# Mutating a nanobody against a Halanaerobium protein

The target is a putative Se/S carrier protein-like domain-containing protein from Halanaerobium.

Target sequence: MKANKEKLILFQSTHHSIKAKNILSNNELKFRTTAVPPVISSDCGSAISTEVELEVLKRLFDKNNILVEAIYSFKKNNGNKEYKKIYNRD

Starting nanobody, numbered sequentially along the chain: EVQLVESGGGLVQPGRSLTLSCAASGFFSSANIYGWYRQAPGKQRELVAAIFRDLIAYADSVKGRFTISRDNAKNSIYLQMNSLRPEDTALYYCAATYLSRTSKTYWGQGTQVTVSS

All structures and changes in binding described here are computed predictions rather than measurements.

## A57N and Y58R

Q: The starting binder has no reliable pose, so the partners of its CDR2 residues A57 and Y58 are unknown. Is the A57N/Y58R variant a predicted improvement or a regression?

A: A regression. The pose remains uncertain, leaving no contacts to explain why. The starting design stays the current lead.

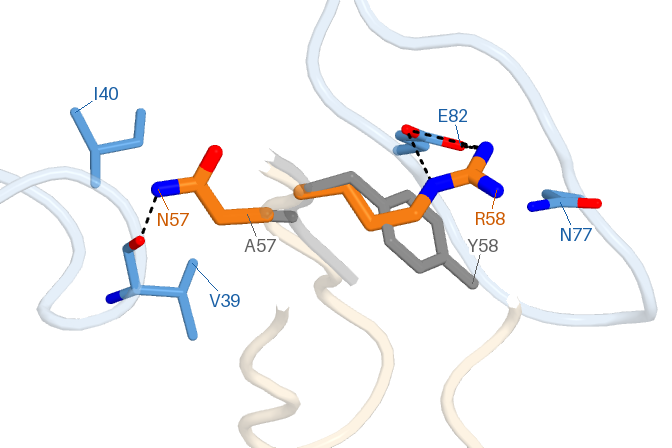
A57N and Y58R, with the old binder laid onto the new pose, old side chains gray, new ones orange, and target V39, I40, N77 and E82 blue. Only one of the repeated predictions is pictured each time, with dashes for its possible hydrogen bonds; only those that persist from model to model count as bonds in the text.

## L55E and I56E

Q: Binder L55 and I56, also in CDR2, have no assignable contacts either. How do L55E and I56E alter the modelled interaction?

A: It is diminished, and both mutations are dropped. Two hydrophobic side chains become acidic, but without a dependable pose the cause is unclear.

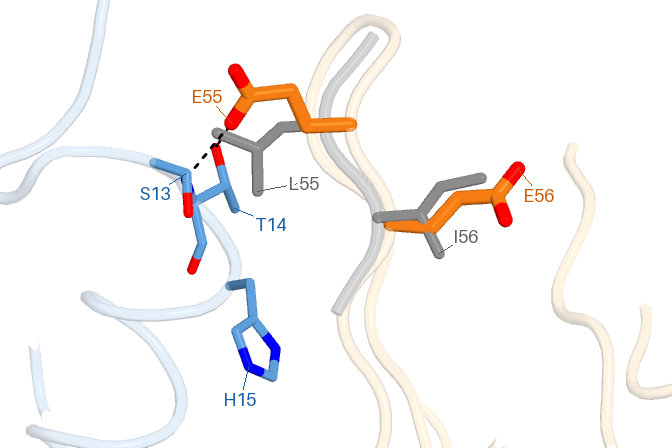
L55E and I56E with target S13, T14 and H15, the old binder laid onto the new pose.

## S100R

Q: Imagine changing the current lead only by S100R, at a CDR3 serine with no known partner. How would its predicted affinity compare?

A: It is higher, and S100R is carried forward. A defined pose emerges, with R100 resting against target E28 and forming a salt bridge to it. Arginine probably supplies the reach and positive charge that serine lacks.

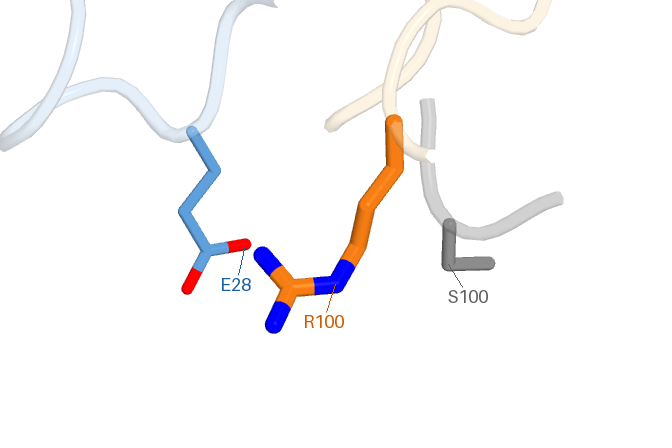
S100R with target E28.

## I33V, F52L and L99Y

Q: Binder I33 in CDR1 grazes target V52 and V56, F52 in CDR2 lies against target N27, L29 and V56, and L99 in CDR3 meets target V52. How do I33V, F52L and L99Y affect the modelled bound state?

A: It is stabilised, and all three are kept. Y99 contacts target L29, E51 and V52, hydrogen-bonds to N4, and makes a backbone-to-backbone hydrogen bond with K30. V33 only brushes target L29, and L52 retains just target N27.

Elsewhere, binder N32 gains a hydrogen bond to the target E28 backbone and binder A57 meets target V56. Against this, binder D60 nears like-charged target E55, binder R53 loses its bonds to target N27 and E28, and binder T97 loses its bond to target N4. The tyrosine's broader contact may help, but no mutation can be credited alone.

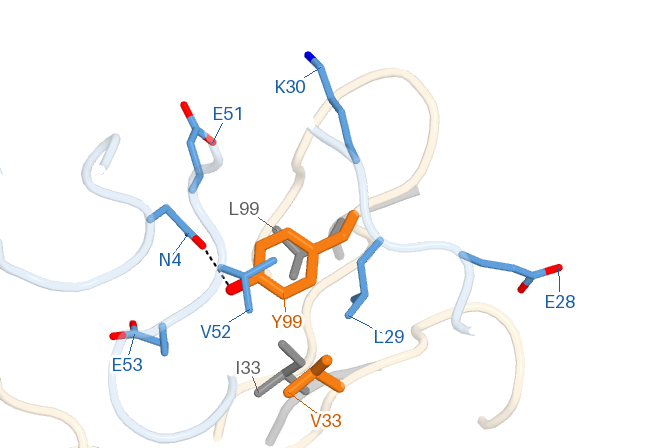
L99Y and I33V with target N4, E28, L29, K30, E51, V52 and E53.

## L52E and I56V

Q: Binder L52 touches target N27, and the backbone of binder I56 hydrogen-bonds to target R59. Where does the L52E/I56V variant stand in predicted binding?

A: Far behind the current lead. It can no longer be placed reliably on the target. A charge near hydrophobic target L29 may be costly, though the valine could also contribute.

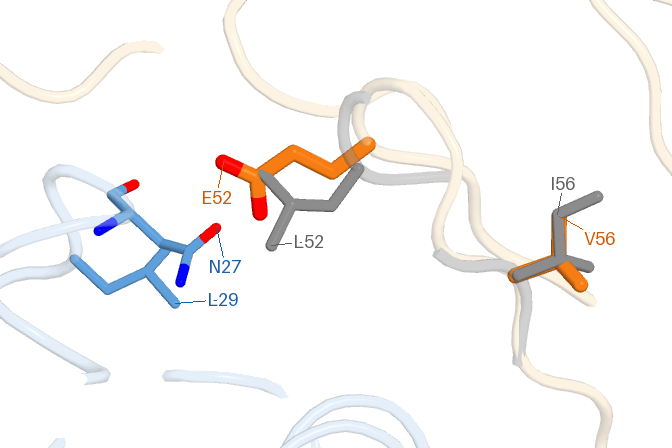
L52E and I56V laid onto the earlier pose, with target N27 and L29.

## L55E and T102D

Q: Binder L55 lies against R59 and L60 on a target helix, while T102 in CDR3 skims target K30. Is the L55E/T102D variant a predicted improvement or a regression?

A: A large regression, with no trustworthy pose. Acids might seem to suit these basic neighbours, but losing leucine's nonpolar contact could outweigh any attraction. The two effects cannot be separated here.

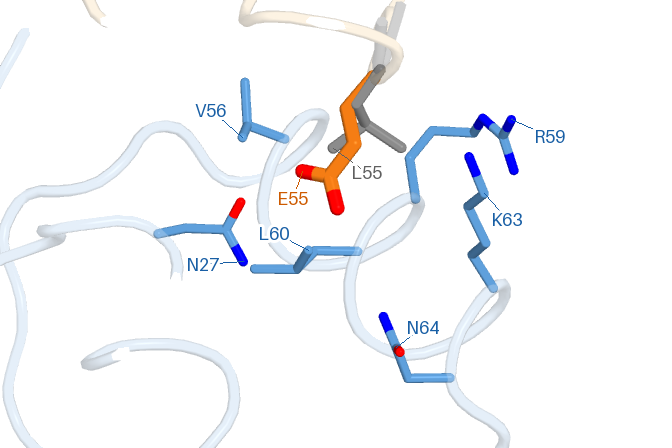
L55E laid onto the earlier pose, with target N27, V56, R59, L60, K63 and N64.

## I56P and T97S

Q: Binder I56 bonds to target R59 through its backbone, and T97 in CDR3 only just reaches target N4. How do I56P and T97S alter the computed interaction?

A: It is enhanced, and this variant becomes the current lead. P56 keeps the backbone bond, while S97 has no lasting contact. Binder L52 now also nestles against target L29, V56 and L60. Proline may hold CDR2 in a shape that seats this leucine better, although its effect is not isolated from that of T97S.

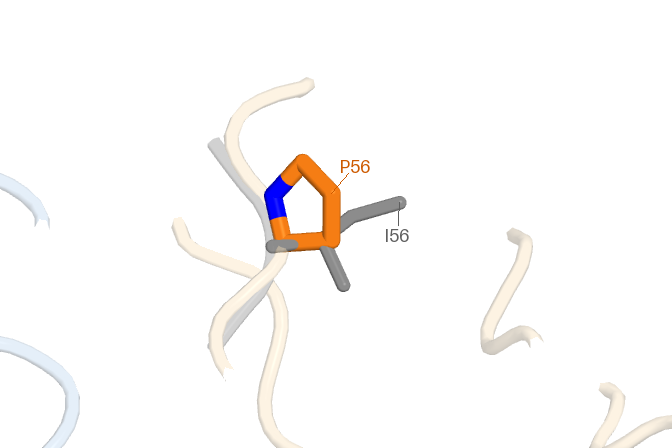
I56P, with no target residue near enough to draw.

## V33K and R101Q

Q: Binder V33 lightly touches target L29 and V56, and the backbone of R101 in CDR3 hydrogen-bonds to target K30. With V33K and R101Q, how would expected affinity compare?

A: It is lower than the current lead's. K33 forms a salt bridge with target E53 and contacts V56, but Q101 has no steady partner. Binder N32 trades packing against target L29 for E28, and binder R53 gains a bond to the target N26 backbone. Meanwhile, binder L52 loses target V56, and Y99 loses its backbone bond to target K30. The new salt bridge apparently fails to repay these losses.

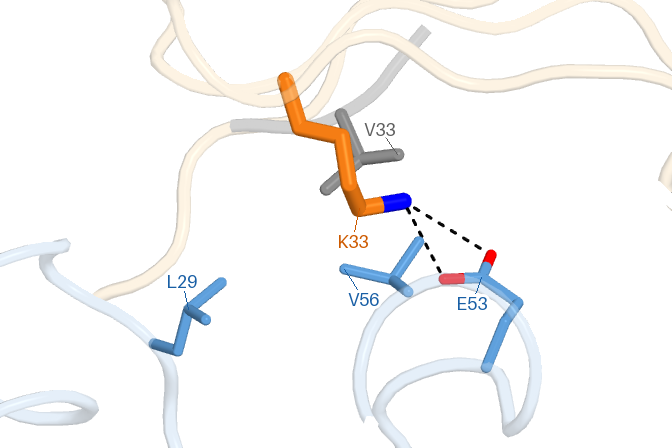
V33K with target L29, E53 and V56.

## L55W

Q: Binder L55 sits against target R59, L60 and K63. How would you characterise the impact of L55W on the predicted bound state?

A: It is strongly destabilised, so leucine stays. W55 still reaches target L60 and K63 but loses R59. The bulky, rigid ring probably fits this helix surface poorly, suggesting that hydrophobicity alone is not enough.

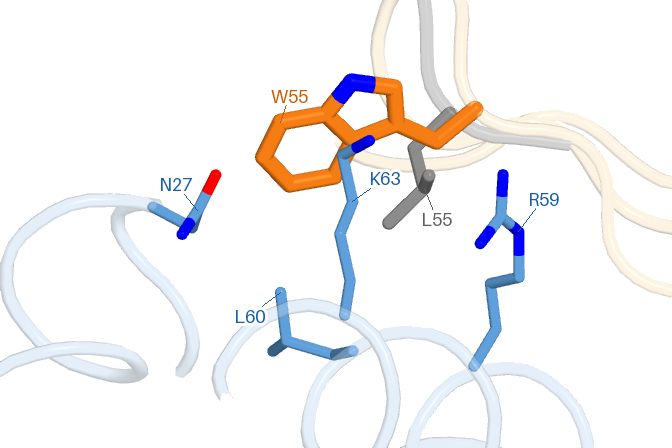
L55W with target N27, R59, L60 and K63.

## Y99E

Q: Binder Y99 covers target L29, E51 and V52 and pairs its backbone with that of K30. Where does the Y99E variant stand in modelled binding?

A: Far behind the current lead, and without a well-defined pose. Glutamate removes the aromatic surface and would bring a negative charge beside target E51, both likely penalties.

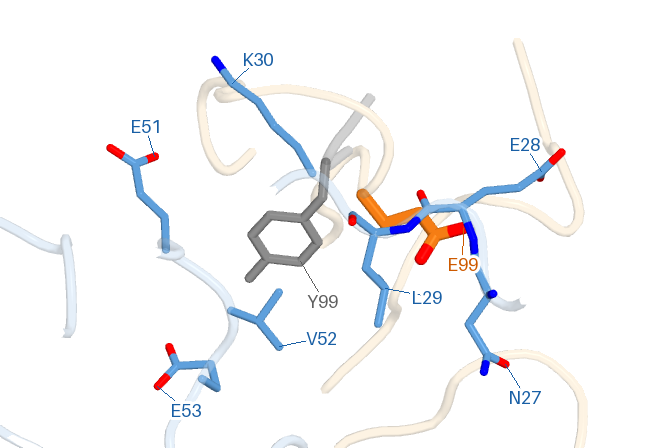
Y99E laid onto the earlier pose, with target N27, E28, L29, K30, E51, V52 and E53.

## R53D and Y58H

Q: In CDR2, R53 grazes target N26 and N27, and Y58 grazes target E55. Is the R53D/Y58H variant a predicted improvement or a regression?

A: A large regression, and the pose becomes uncertain. Such faint contacts do not explain so large an effect, though repulsion between binder D53 and target E28 is one possibility.

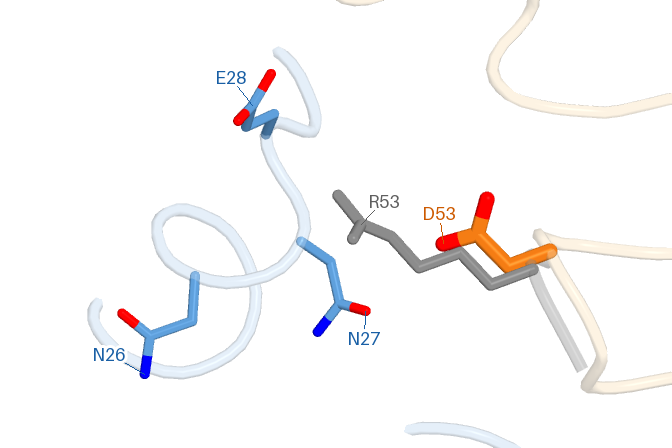
R53D with target N26, N27 and E28.

## N32Y and Y99L

Q: N32 in CDR1 hydrogen-bonds to the target E28 backbone and leans on L29, while binder Y99 spans target L29, E51 and V52. How do N32Y and Y99L alter the modelled interaction?

A: It is greatly diminished, and neither is kept. Y32 finds no stable contact. L99 preserves the backbone bond to target K30 but packs against only V52. Binder L52, L55 and A57 also lose target L60, K63 and R59, respectively. The disturbance seems to spread to CDR2, and either mutation could be responsible.

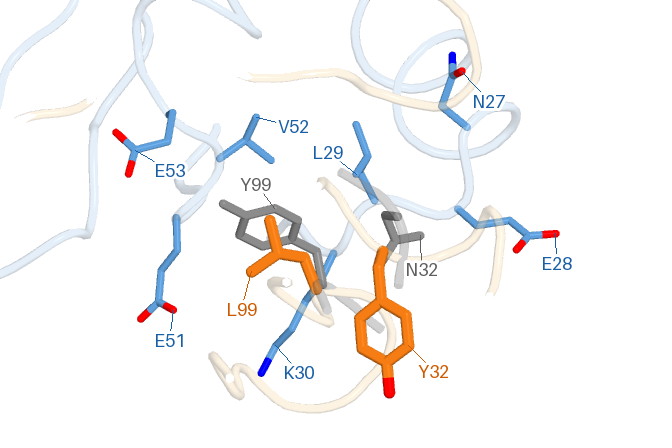
Y99L and N32Y with target N27, E28, L29, K30, E51, V52 and E53.

## V33A, L55V and R101E

Q: Binder V33 brushes target L29 and V56, L55 rests on target R59, L60 and K63, and the R101 backbone bonds to target K30. With V33A, L55V and R101E, how would predicted affinity compare?

A: It is much lower than the current lead's, and no clear pose survives. Two shorter side chains may leave gaps, while the charge reversal may be unwelcome near the target's glutamates. Their individual shares are unknown.

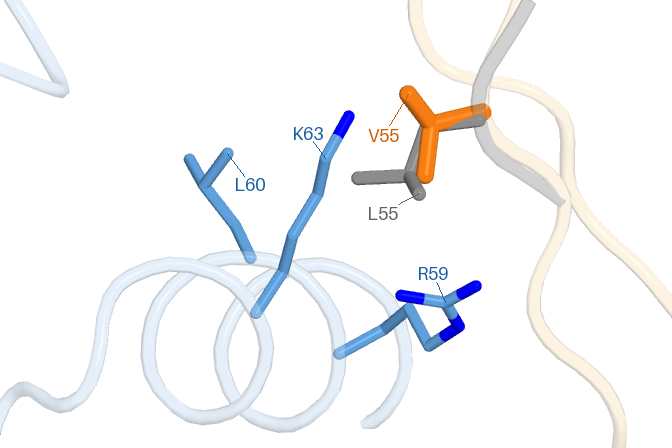
L55V laid onto the earlier pose, with target R59, L60 and K63.

## L55D

Q: Binder L55 contacts target L60 and the basic residues R59 and K63. What is the impact of L55D on the computed bound state?

A: It is destabilised, and leucine is retained. D55 forms salt bridges with target R59 and K63 but packs against R59 alone, and binder P56 loses its backbone bond to that arginine. Charge pairing seems not to replace leucine's fit, perhaps because aspartate must shed water to bind.

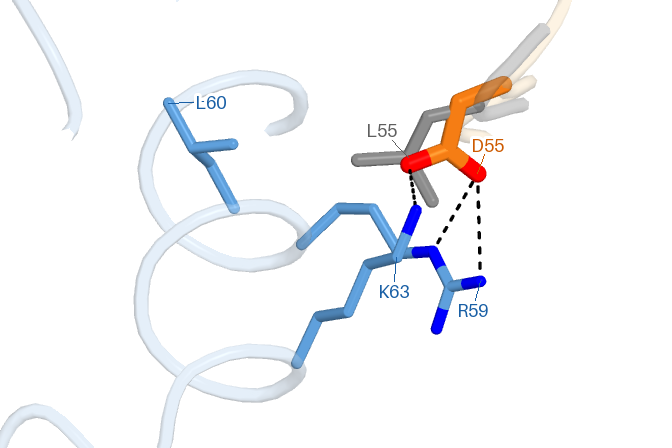
L55D with target R59, L60 and K63.

## S30V and Y98N

Q: Neither S30 in CDR1 nor Y98 in CDR3 touches the target consistently. Where does the S30V/Y98N variant stand in predicted binding?

A: Ahead, so it becomes the current lead. Neither new residue makes a steady contact, and binder N32 loses its packing against target L29. The contacts do not explain the gain; an effect on loop shape is possible.

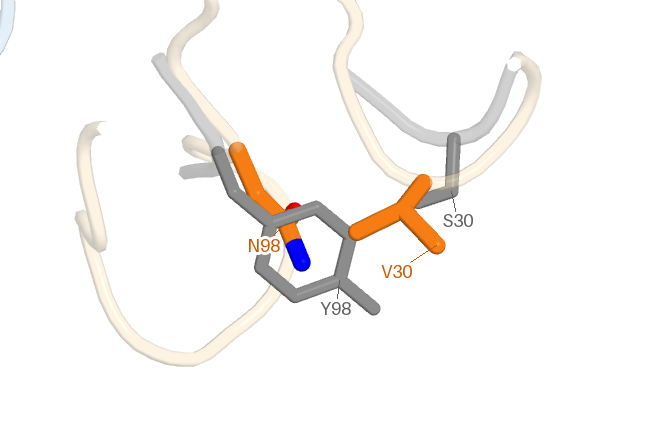
S30V and Y98N, with no target residue near enough to draw.

## R53G, L55F and S103E

Q: Binder R53 skims target N27 and E28, and L55 lies on target R59, L60 and K63. S103 in CDR3 touches and hydrogen-bonds to target E51, while its backbone bonds to target K5. Is the R53G/L55F/S103E variant a predicted improvement or a regression?

A: A large regression. G53 has no lasting contact, while F55 keeps leucine's partners. E103 loses both hydrogen bonds and lies against target K30 and like-charged E51. Binder Y99 gains a bond to the target E51 backbone, but L52 loses target V56 and L60. Repulsion and looser CDR2 packing plausibly combine, though no single mutation can be blamed.

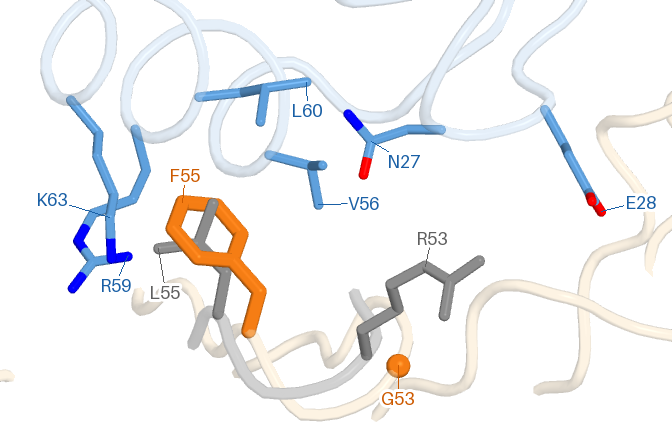
L55F and R53G with target N27, E28, V56, R59, L60 and K63.

## The resulting design

The best design overall carries S30V, I33V, F52L, I56P, T97S, Y98N, L99Y and S100R. It is predicted to bind far better than the start, with moderate confidence in its interface.

Its sequence: EVQLVESGGGLVQPGRSLTLSCAASGFFSVANVYGWYRQAPGKQRELVAAILRDLPAYADSVKGRFTISRDNAKNSIYLQMNSLRPEDTALYYCAASNYRRTSKTYWGQGTQVTVSS

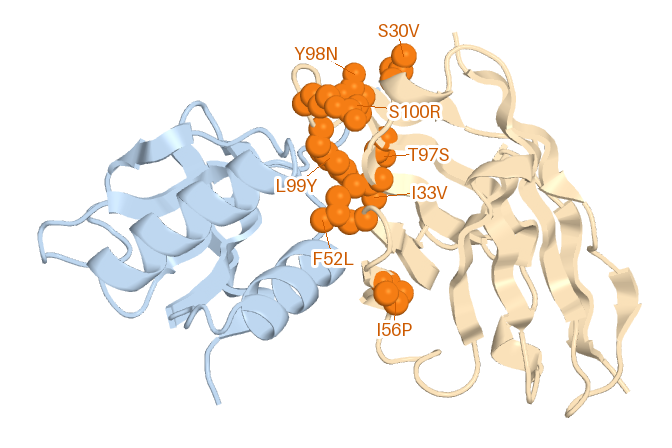
The whole final complex, with the target pale blue, the binder pale orange and side chains that differ from the start as orange spheres.

## What this target wants from a binder

Against the target's loops, the predictions favor arginine at binder position 100, paired with target E28, and tyrosine at 99, spread over target L29, E51 and V52. The backbones of binder residues 99 and 101 hold target K30. Small polar side chains complete this patch, with N32 bonding to the target E28 backbone and S103 to target E51.

Against the target's helices, they favor leucine at binder position 52, facing target N27, L29, V56 and L60, and at 55, facing target R59, L60 and K63. Binder P56 adds a backbone bond, and A57 adds close packing. Framework Y37 and L47 meet target E53, while framework D60 and K63 remain near like charges, target E55 and K58 respectively.

The predictions most clearly disfavor tryptophan or aspartate at binder position 55 and glutamate at 99. Acids at 52, 53 and 101 to 103 also fare poorly, though only tested alongside other mutations. Overall, they favor preserving close packing and backbone hydrogen bonds over trading them for new salt bridges.